A protein surface that mixes opposite charges with exposed aromatic rings poses a double problem: a binder must cover the nonpolar patches while giving the charged groups beside them partners to replace the water they lose. The transcription modulator YdgT from Serratia presents such a surface, largely on helices, and the binder here is a nanobody.

Target sequence: MTDTFDYLMTFRKCSSLDSVEKVYDKLNYSIDNDIEISNMYRAADHRRAELVAGKLFDLGKVPKTLWAQVF

Starting nanobody: AVQLQASGGGFVQPGGSLRLSCAASGFTISYFDMGWFRQAPGKEREFVSYINGNGDITYYADSVKGRFTISRDNSKNTVYLQMNSLRAEDTATYYCAKFRSQLYPSSVSAVDYWGQGTQVTVSS

The two are predicted to dock like this:
């Protein structure tokens, strides 16, 4: 089973939000396991946060204040 | 197949209350963020409310804060919108949504799937 870290490594190949969304759409279509889709979903959102902040974070280390900016 | 079935709409007088339900099938909602949007005739679809996967983070559009409450029952694979103190401007088709991201929840581009809408009409 592919975990969130494995998907994050895939998304880290993306250097723009547009490319993250294209990879997300492909994976969301192709994955048929709810747990793997959830892992992919979290990884994509982690990478979105990294691109917005302009820096990398370890899993679980995205600052809560970053999430609050976007609403 | 993913389906989001919204229900609970109807006709109500100003000041009244309604509770909308969104039953999901084809996926497990506990893994995902969910929400509600609405669209009045001749207007753009607009954000109403958001709830995260485990239910501890919620957001509301300013126009509904204090009047609407979003909740989820993950054991029933269902999201709810309790609407109190309804006004004529709340008249719209209400759509349940499964989000792809928590970064931009007020944008329609943050939505993966839309449900079938349920009509809410507030008039005297």
């Amino acid at each position: 089973m592919t975990d969130t870290f494995d998907y994050l490594m895939t998304f880290r190949k993306c250097s723009s939000l547009d490319s993250v969304e294209k990879v997300y759409d492909k994976l969301n279509y192709s994955i048929d396991n709810d747990i793997e889709i959830s892992n992919m979903y979290r990884a994509a959102d982690h990478r979105r946060a990294e691109l917005v902040a302009g820096k990398l974070f370890d899993l679980g280390k995205v600052p809560k204040t970053l999430w609050a900016q976007v609403f | 197949a993913v389906q989001l079935q919204a229900s609970g709409g109807g006709f109500v007088q100003p000041g009244g209350s309604l509770r909308l339900s969104c039953a999901a099938s084809g996926f497990t909602i506990s893994y995902f963020d969910m929400g509600w949007f609405r669209q009045a005739p001749g207007k753009e679809r607009e954000f109403v409310s958001y709830i995260n996967g485990n239910g501890d983070i919620t957001y509301y559009a300013d126009s509904v804060k204090g009047r609407f409450t979003i909740s989820r029952d993950n054991s029933k694979n269902t999201v709810y919108l309790q609407m109190n103190s309804l006004r004529a401007e709340d008249t719209a088709t209400y759509y349940c949504a499964k989000f792809r991201s928590q970064l931009y929840p007020s944008s329609v581009s943050a939505v993966d799937y839309w449900g079938q809408g349920t009509q809410v009409t507030v008039s005297s």

Numbering runs sequentially along each chain, without an antibody scheme. Structures and outcomes alike are computed rather than measured, with each change in binding reflecting a model's assessment of the predicted interface. Each variant is built on and compared with the reference, the best design so far, and all substitutions are in the nanobody.

The first variant is Y31L+N54D+Q102R+Y104F. Y31, in CDR1, lies against target D34, I35 and S38, while N54, in CDR2, has no steady partner. In CDR3, Q102 rests on target W67 and hydrogen-bonds through its backbone to D45, and Y104 grazes target L17, V52 and V70. The variant is expected to be a stronger binder and becomes the reference. L31 keeps the tyrosine's contacts, D54 stays free, and F104 brushes target V52. R102 adds a salt bridge to target D45, a plausible but unisolated source of the gain.

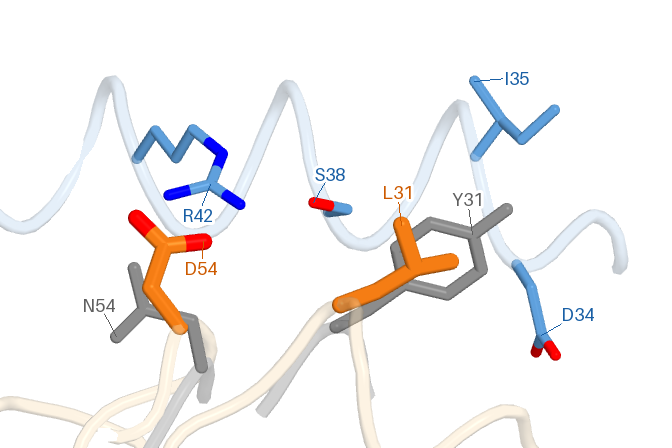
Y31L and N54D with target D34, I35, S38 and R42, showing old side chains in gray, new ones in orange and target residues in blue. In every panel, a dashed line is a polar contact in that particular model; the text follows the consensus of the predictions, so the two can differ.

L31Y+R102Q+F104Y restores three starting residues, at the positions meeting target D34, I35 and S38, then D45 and W67, then V52. A weaker binder is expected, with no reliable pose. Since binder D54 remains, the earlier gain probably depends on at least one of the other three substitutions.

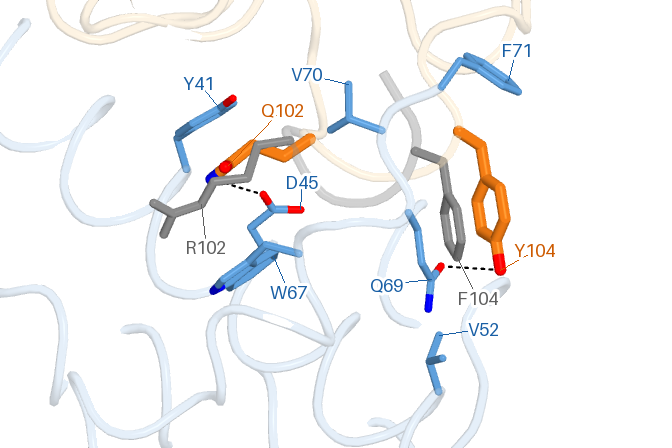
R102Q and F104Y with target D45, V52 and W67.

R100W+F104E+S107F+D112T alters CDR3. R100 forms salt bridges with target E21 and D25, and D112 hydrogen-bonds to target Y24; F104 makes marginal contact and S107 none that persists. This is expected to be a much weaker binder. Its placement is uncertain, but tryptophan cannot balance two carboxylates as arginine can, which may contribute.

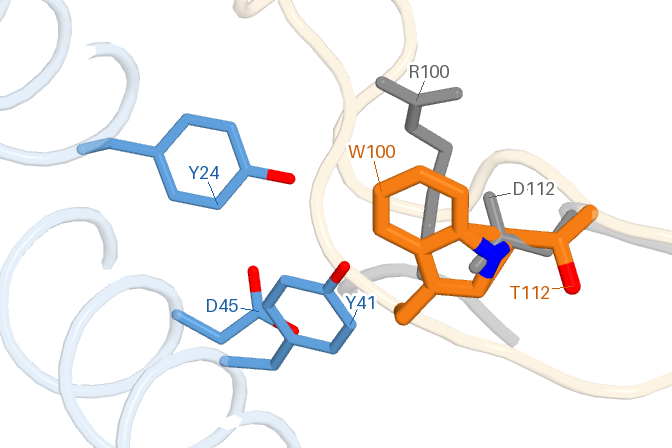
R100W and D112T, with the binders superposed, beside target Y24, Y41 and D45.

In L31K+S107G+A110V+Y113D, the engaged residues are L31, against target D34, I35 and S38, and Y113, hydrogen-bonded to target N28. The prediction is a weaker binder without a dependable pose. Whatever attraction lysine might have for target D34 seems insufficient to offset the combined changes.

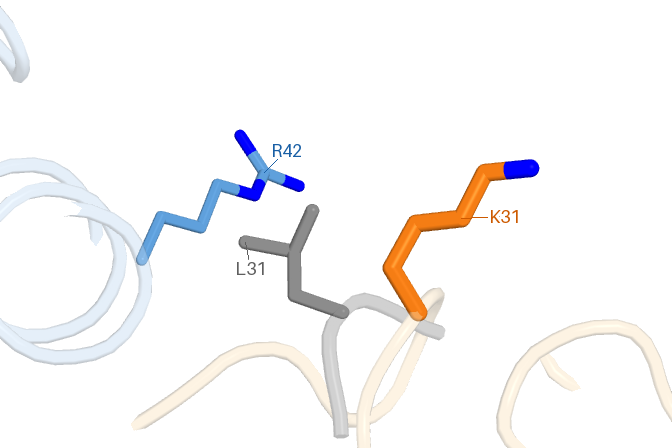
L31K, with the binders superposed, beside target R42.

D33R+L103E+F104W+S109V replaces D33, which hydrogen-bonds to target Y41, and L103, which nestles against target R48, A49 and W67, along with two peripheral residues. The variant is expected to bind much more weakly, and its contacts are unresolved. Putting a carboxylate in the leucine's largely nonpolar seat is one likely cost.

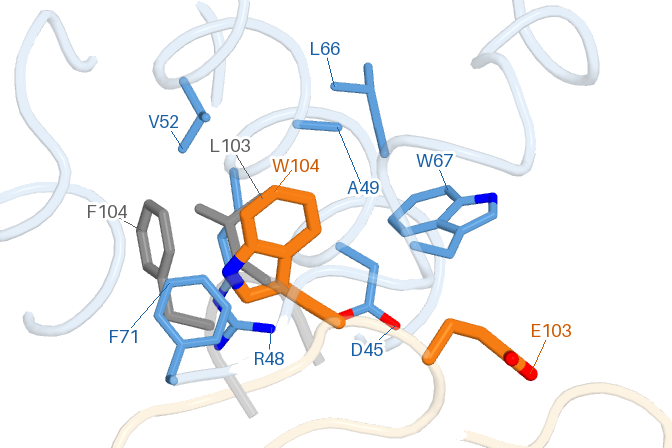
F104W and L103E, with the binders superposed, beside target R48, A49, V52 and W67.

L31K+F32Y+R102Y+F104L changes both loops. L31 and F32 together cover target D34, I35, I37, S38 and Y41; R102 pairs with target D45, and F104 skims target V52. A much weaker binder is expected. No trustworthy pose emerges, though losing the arginine's charge and making CDR1 more polar could both matter.

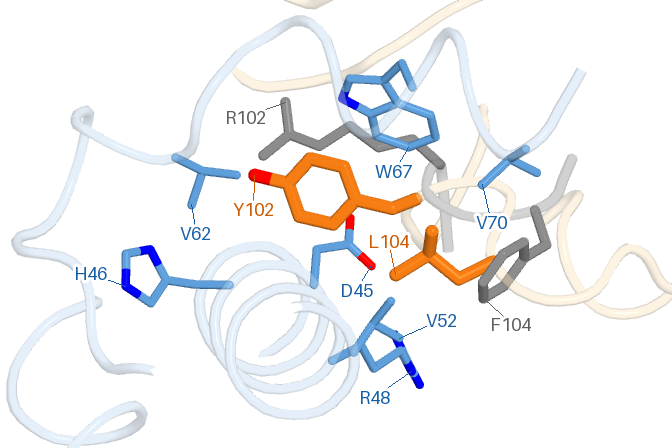
R102Y and F104L with target D45, R48, V52 and W67.

In D33Q+G53D+F99T+A110S, D33 hydrogen-bonds to target Y41, F99 only grazes that residue, and G53 and A110 lack steady partners. The result is expected to be a stronger binder, and all four substitutions carry forward. Q33 now lies against target Y41, and D53 forms a salt bridge with target R42, while T99 and S110 make no lasting contact. Binder L31 gains a backbone hydrogen bond to target Y41, and binder Y59 bonds to the backbone of target W67. The new charge pair may help by giving CDR2 an anchor.

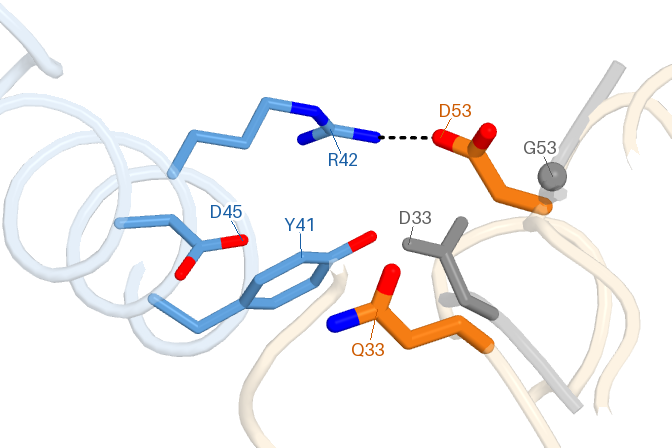
D33Q and G53D with target Y41, R42 and D45.

L31N+F32L+R100K+R102P changes the CDR1 pair covering the target helix around D34 and Y41, plus the arginines that meet target E21 and D25, and D45 and W67. This variant is expected to be a far weaker binder and cannot be placed reliably. Proline lacks an amide hydrogen and restricts the loop, so it may disrupt the backbone bond to target D45.

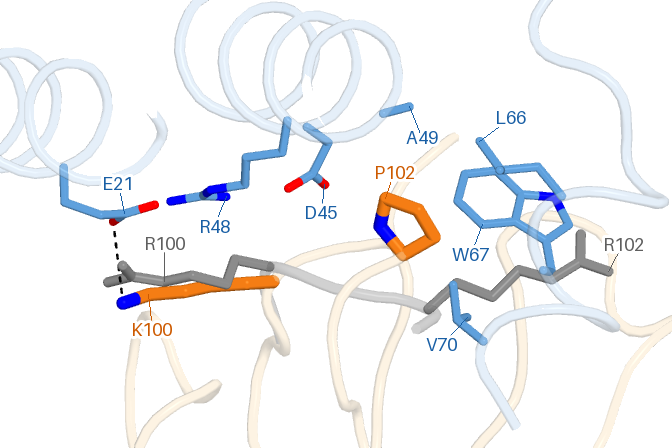
R100K and R102P, with the binders superposed, beside target E21, D45, R48 and W67.

F32L+Q33R+F104R+D112S involves the neighbors of three target rings: F32 and Q33 touch target Y41, D112 bonds to target Y24, and F104 by now lies against target L17, R48 and F71. Predicted binding is much weaker. The geometry is unsettled, but the added arginines could be repelled by target R42 and R48.

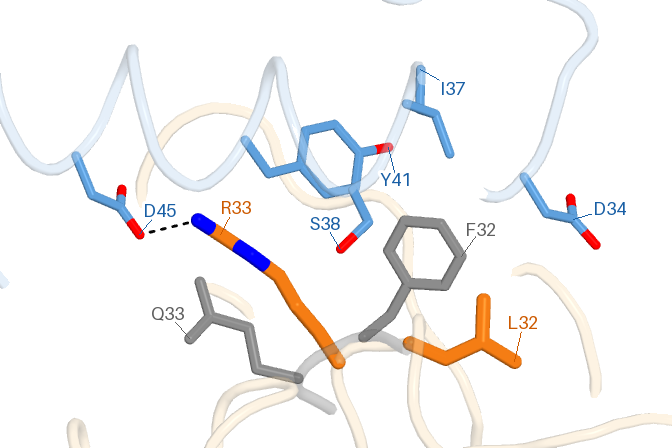
Q33R and F32L with target I37, S38, Y41 and D45.

R100K+L103I+S110A is chemically conservative. R100 bridges target E21 and D25, L103 sits against target R48 and W67, and S110 is free. The expectation is a much weaker binder, with no secure pose. Because earlier references tolerate binder A110, suspicion falls on the other two: lysine lacks arginine's broad hydrogen-bonding group, and isoleucine branches closer to the backbone than leucine.

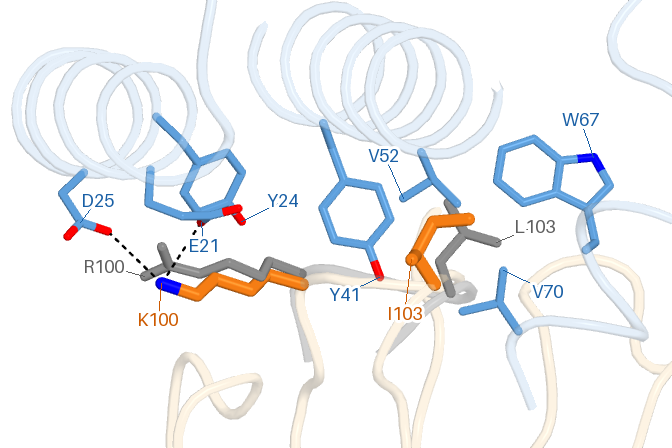
L103I and R100K with target E21, Y24, D25 and W67.

G26K+Y59W+S101F+L103W enlarges four residues. G26 has no regular partner, Y59 bonds to the backbone of target W67, S101 bonds to target D45, and L103 contacts target R48 and W67. It is expected to be a much weaker binder. Crowding and loss of the serine hydroxyl are reasonable explanations, although no firm pose supports either.

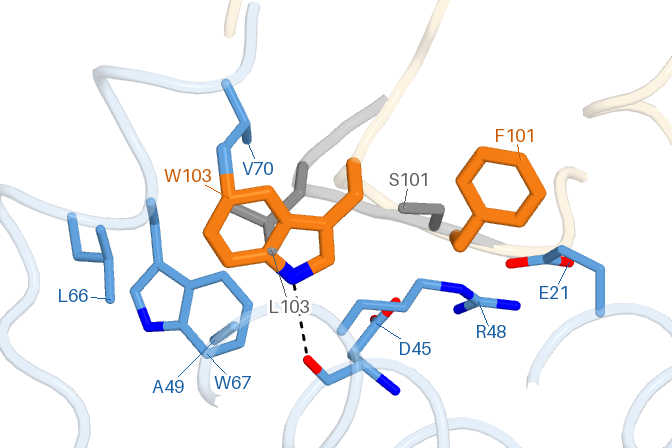
L103W and S101F with target D45, R48, A49 and W67.

F32Y+R100S+F104S+P105E replaces F32 beside target I37 and Y41, R100 at target E21 and D25, F104 on target L17, R48 and F71, and P105 on target V70. A far weaker binder is predicted, its orientation unclear. Serine is probably too short to replace either the salt bridges or the aromatic packing.

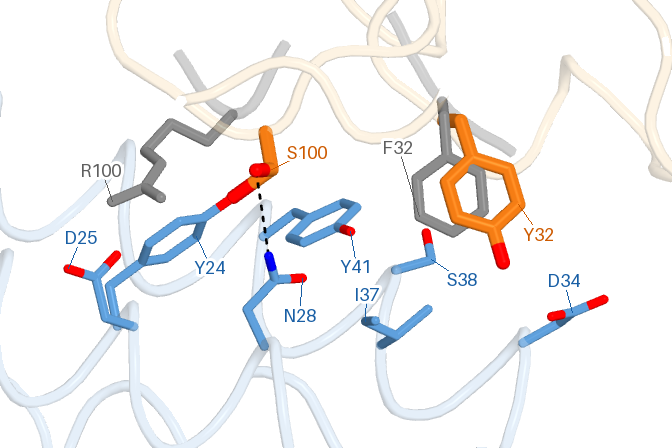
R100S and F32Y with target Y24, D25, I37 and Y41.

In L31S+Q33D+D53S+R102Q, the outgoing L31 covers target D34 and I35, Q33 touches target Y41, D53 pairs with target R42, and R102 meets target D45 and W67. This is expected to be a much weaker binder. S31 and S53 make only glancing contacts, and binder F32 loses much of its packing. D33 bonds to target Y41 and CDR3 gains backbone bonds to target A68 and Q69, but these apparently cannot repay the lost packing and salt bridge.

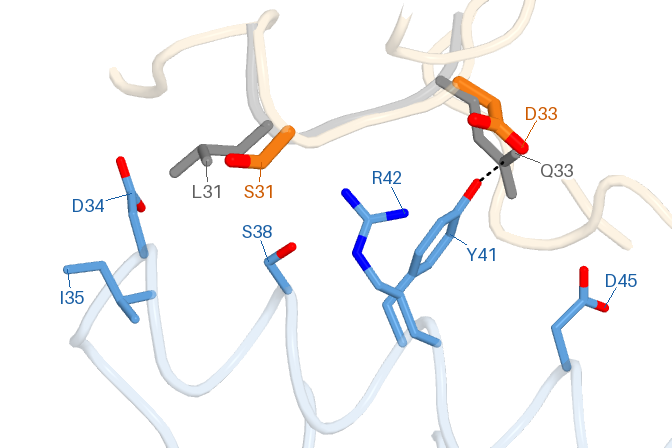
L31S and Q33D with target D34, I35, Y41 and R42.

L31Y+D53G+R102Q+F104Y returns four positions to their starting residues; their partners include target I35, R42, D45 and F71, respectively. The variant is expected to be a weaker binder. Y104 preserves the phenylalanine's contacts, but Y31 touches only target S38, G53 loses the salt bridge, and Q102 loses the backbone bond to target D45. These losses seem to outweigh gains that include a salt bridge from binder D56 to target K64.

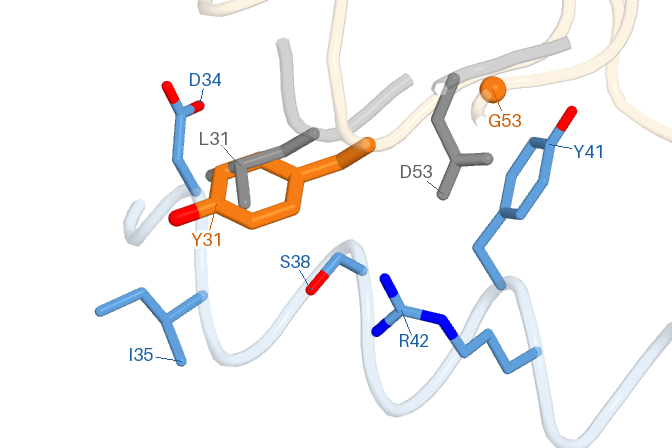
L31Y and D53G with target D34, I35, S38 and R42.

I29F+S107V+V108E changes one CDR1 residue and two in CDR3, none in steady contact with the target. A much stronger binder is expected, and it becomes the reference. V107 settles against target F71, while F29 and E108 remain unengaged. Binder T28 gains packing on target D34, and the backbone of binder L103 bonds to target D45 and Q69, although some contacts lapse, including the bond from binder Y59 to target W67. Valine suits an aromatic neighbor, but the other substitutions may also help indirectly by shaping the loops.

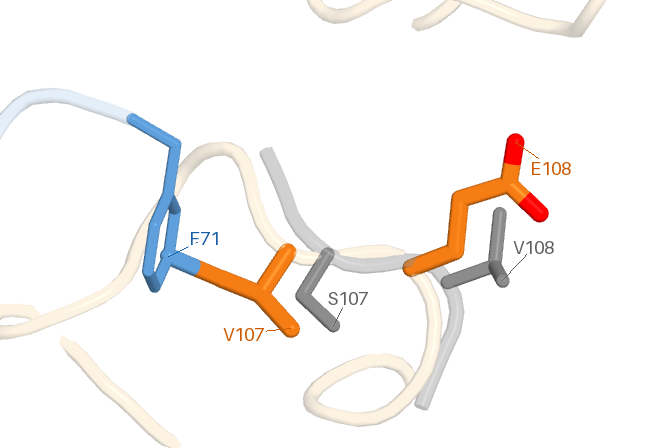
S107V and V108E with target F71.

In F27Y+L31I+R102S+V107W, F27 brushes target D34, L31 covers target D34 and I35, R102 meets target D45 and W67, and V107 touches target F71. The variant is expected to bind far more weakly. Without a reliable pose the cause stays open; serine may cover target W67 poorly, or tryptophan may be too large for the valine's place.

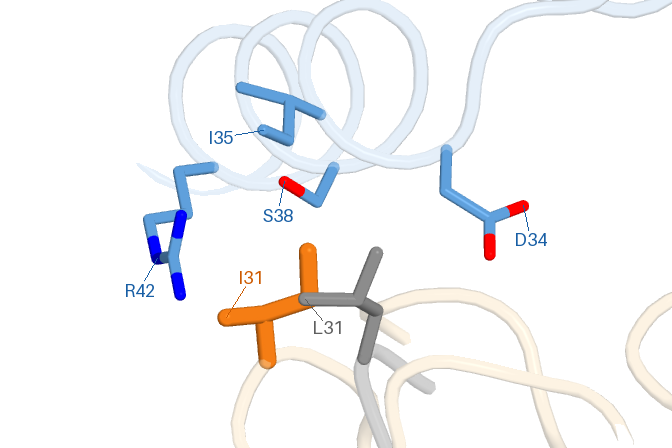
L31I with target D34, I35, S38 and R42.

T28G+R100K+F104G+V107R replaces T28, hydrogen-bonded to target D34, R100, paired with target E21 and D25, and F104 and V107, both against target F71. It is expected to be a much weaker binder. The pose shifts: K100 lies on target Y41 without the salt bridges, G28 keeps only the backbone bond, and G104 and R107 disengage. Losing charge pairing and nonpolar cover together probably accounts for the decline.

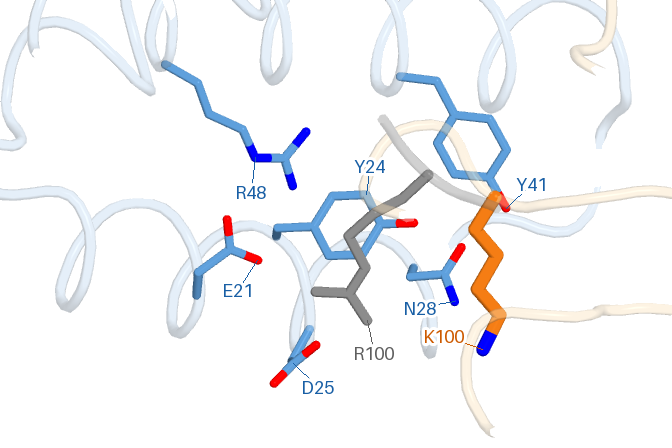
R100K with target E21, Y24, D25 and Y41.

The best design is therefore the reference established by I29F+S107V+V108E, which also carries Y31L+N54D+Q102R+Y104F and D33Q+G53D+F99T+A110S. It is expected to be a much stronger binder than the starting nanobody, and its interface is predicted with confidence.

Final nanobody: AVQLQASGGGFVQPGGSLRLSCAASGFTFSLFQMGWFRQAPGKEREFVSYINDDGDITYYADSVKGRFTISRDNSKNTVYLQMNSLRAEDTATYYCAKTRSRLFPSVESSVDYWGQGTQVTVSS

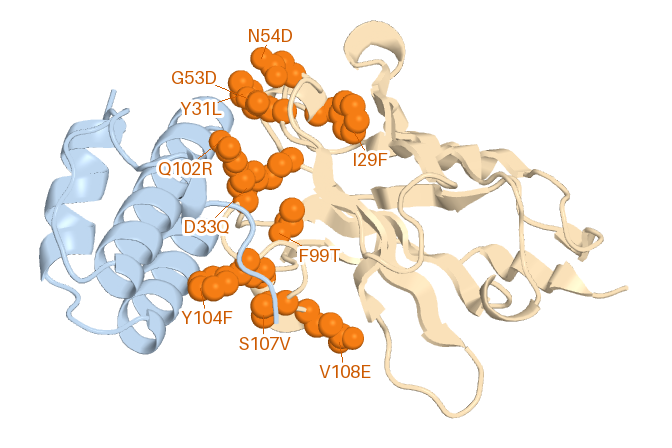
The final complex, with the target in pale blue, the binder in pale orange and side chains that differ from the start as orange spheres.

The predictions favor a binder that matches charges locally and covers the rings between them, though no substitution is tested alone. In CDR3, they favor arginine at 100 for target E21 and D25, serine at 101 for target D45, arginine at 102 along target W67, and aspartate at 112 for target Y24. Leucine at 103 fits against target R48, A49 and W67, while phenylalanine at 104 and valine at 107 cover target F71. In CDR1, threonine at 28, leucine at 31, phenylalanine at 32 and glutamine at 33 follow the target helix from D34 to Y41, and in CDR2 aspartate at 53 answers target R42.

Every variant that replaces binder F32, R100 or L103 is predicted to bind much more weakly, even when the replacement is a close chemical relative. The predictions thus favor preserving those shapes, and avoiding charged or very small side chains at the nonpolar contacts made by binder positions 31, 103, 104 and 107.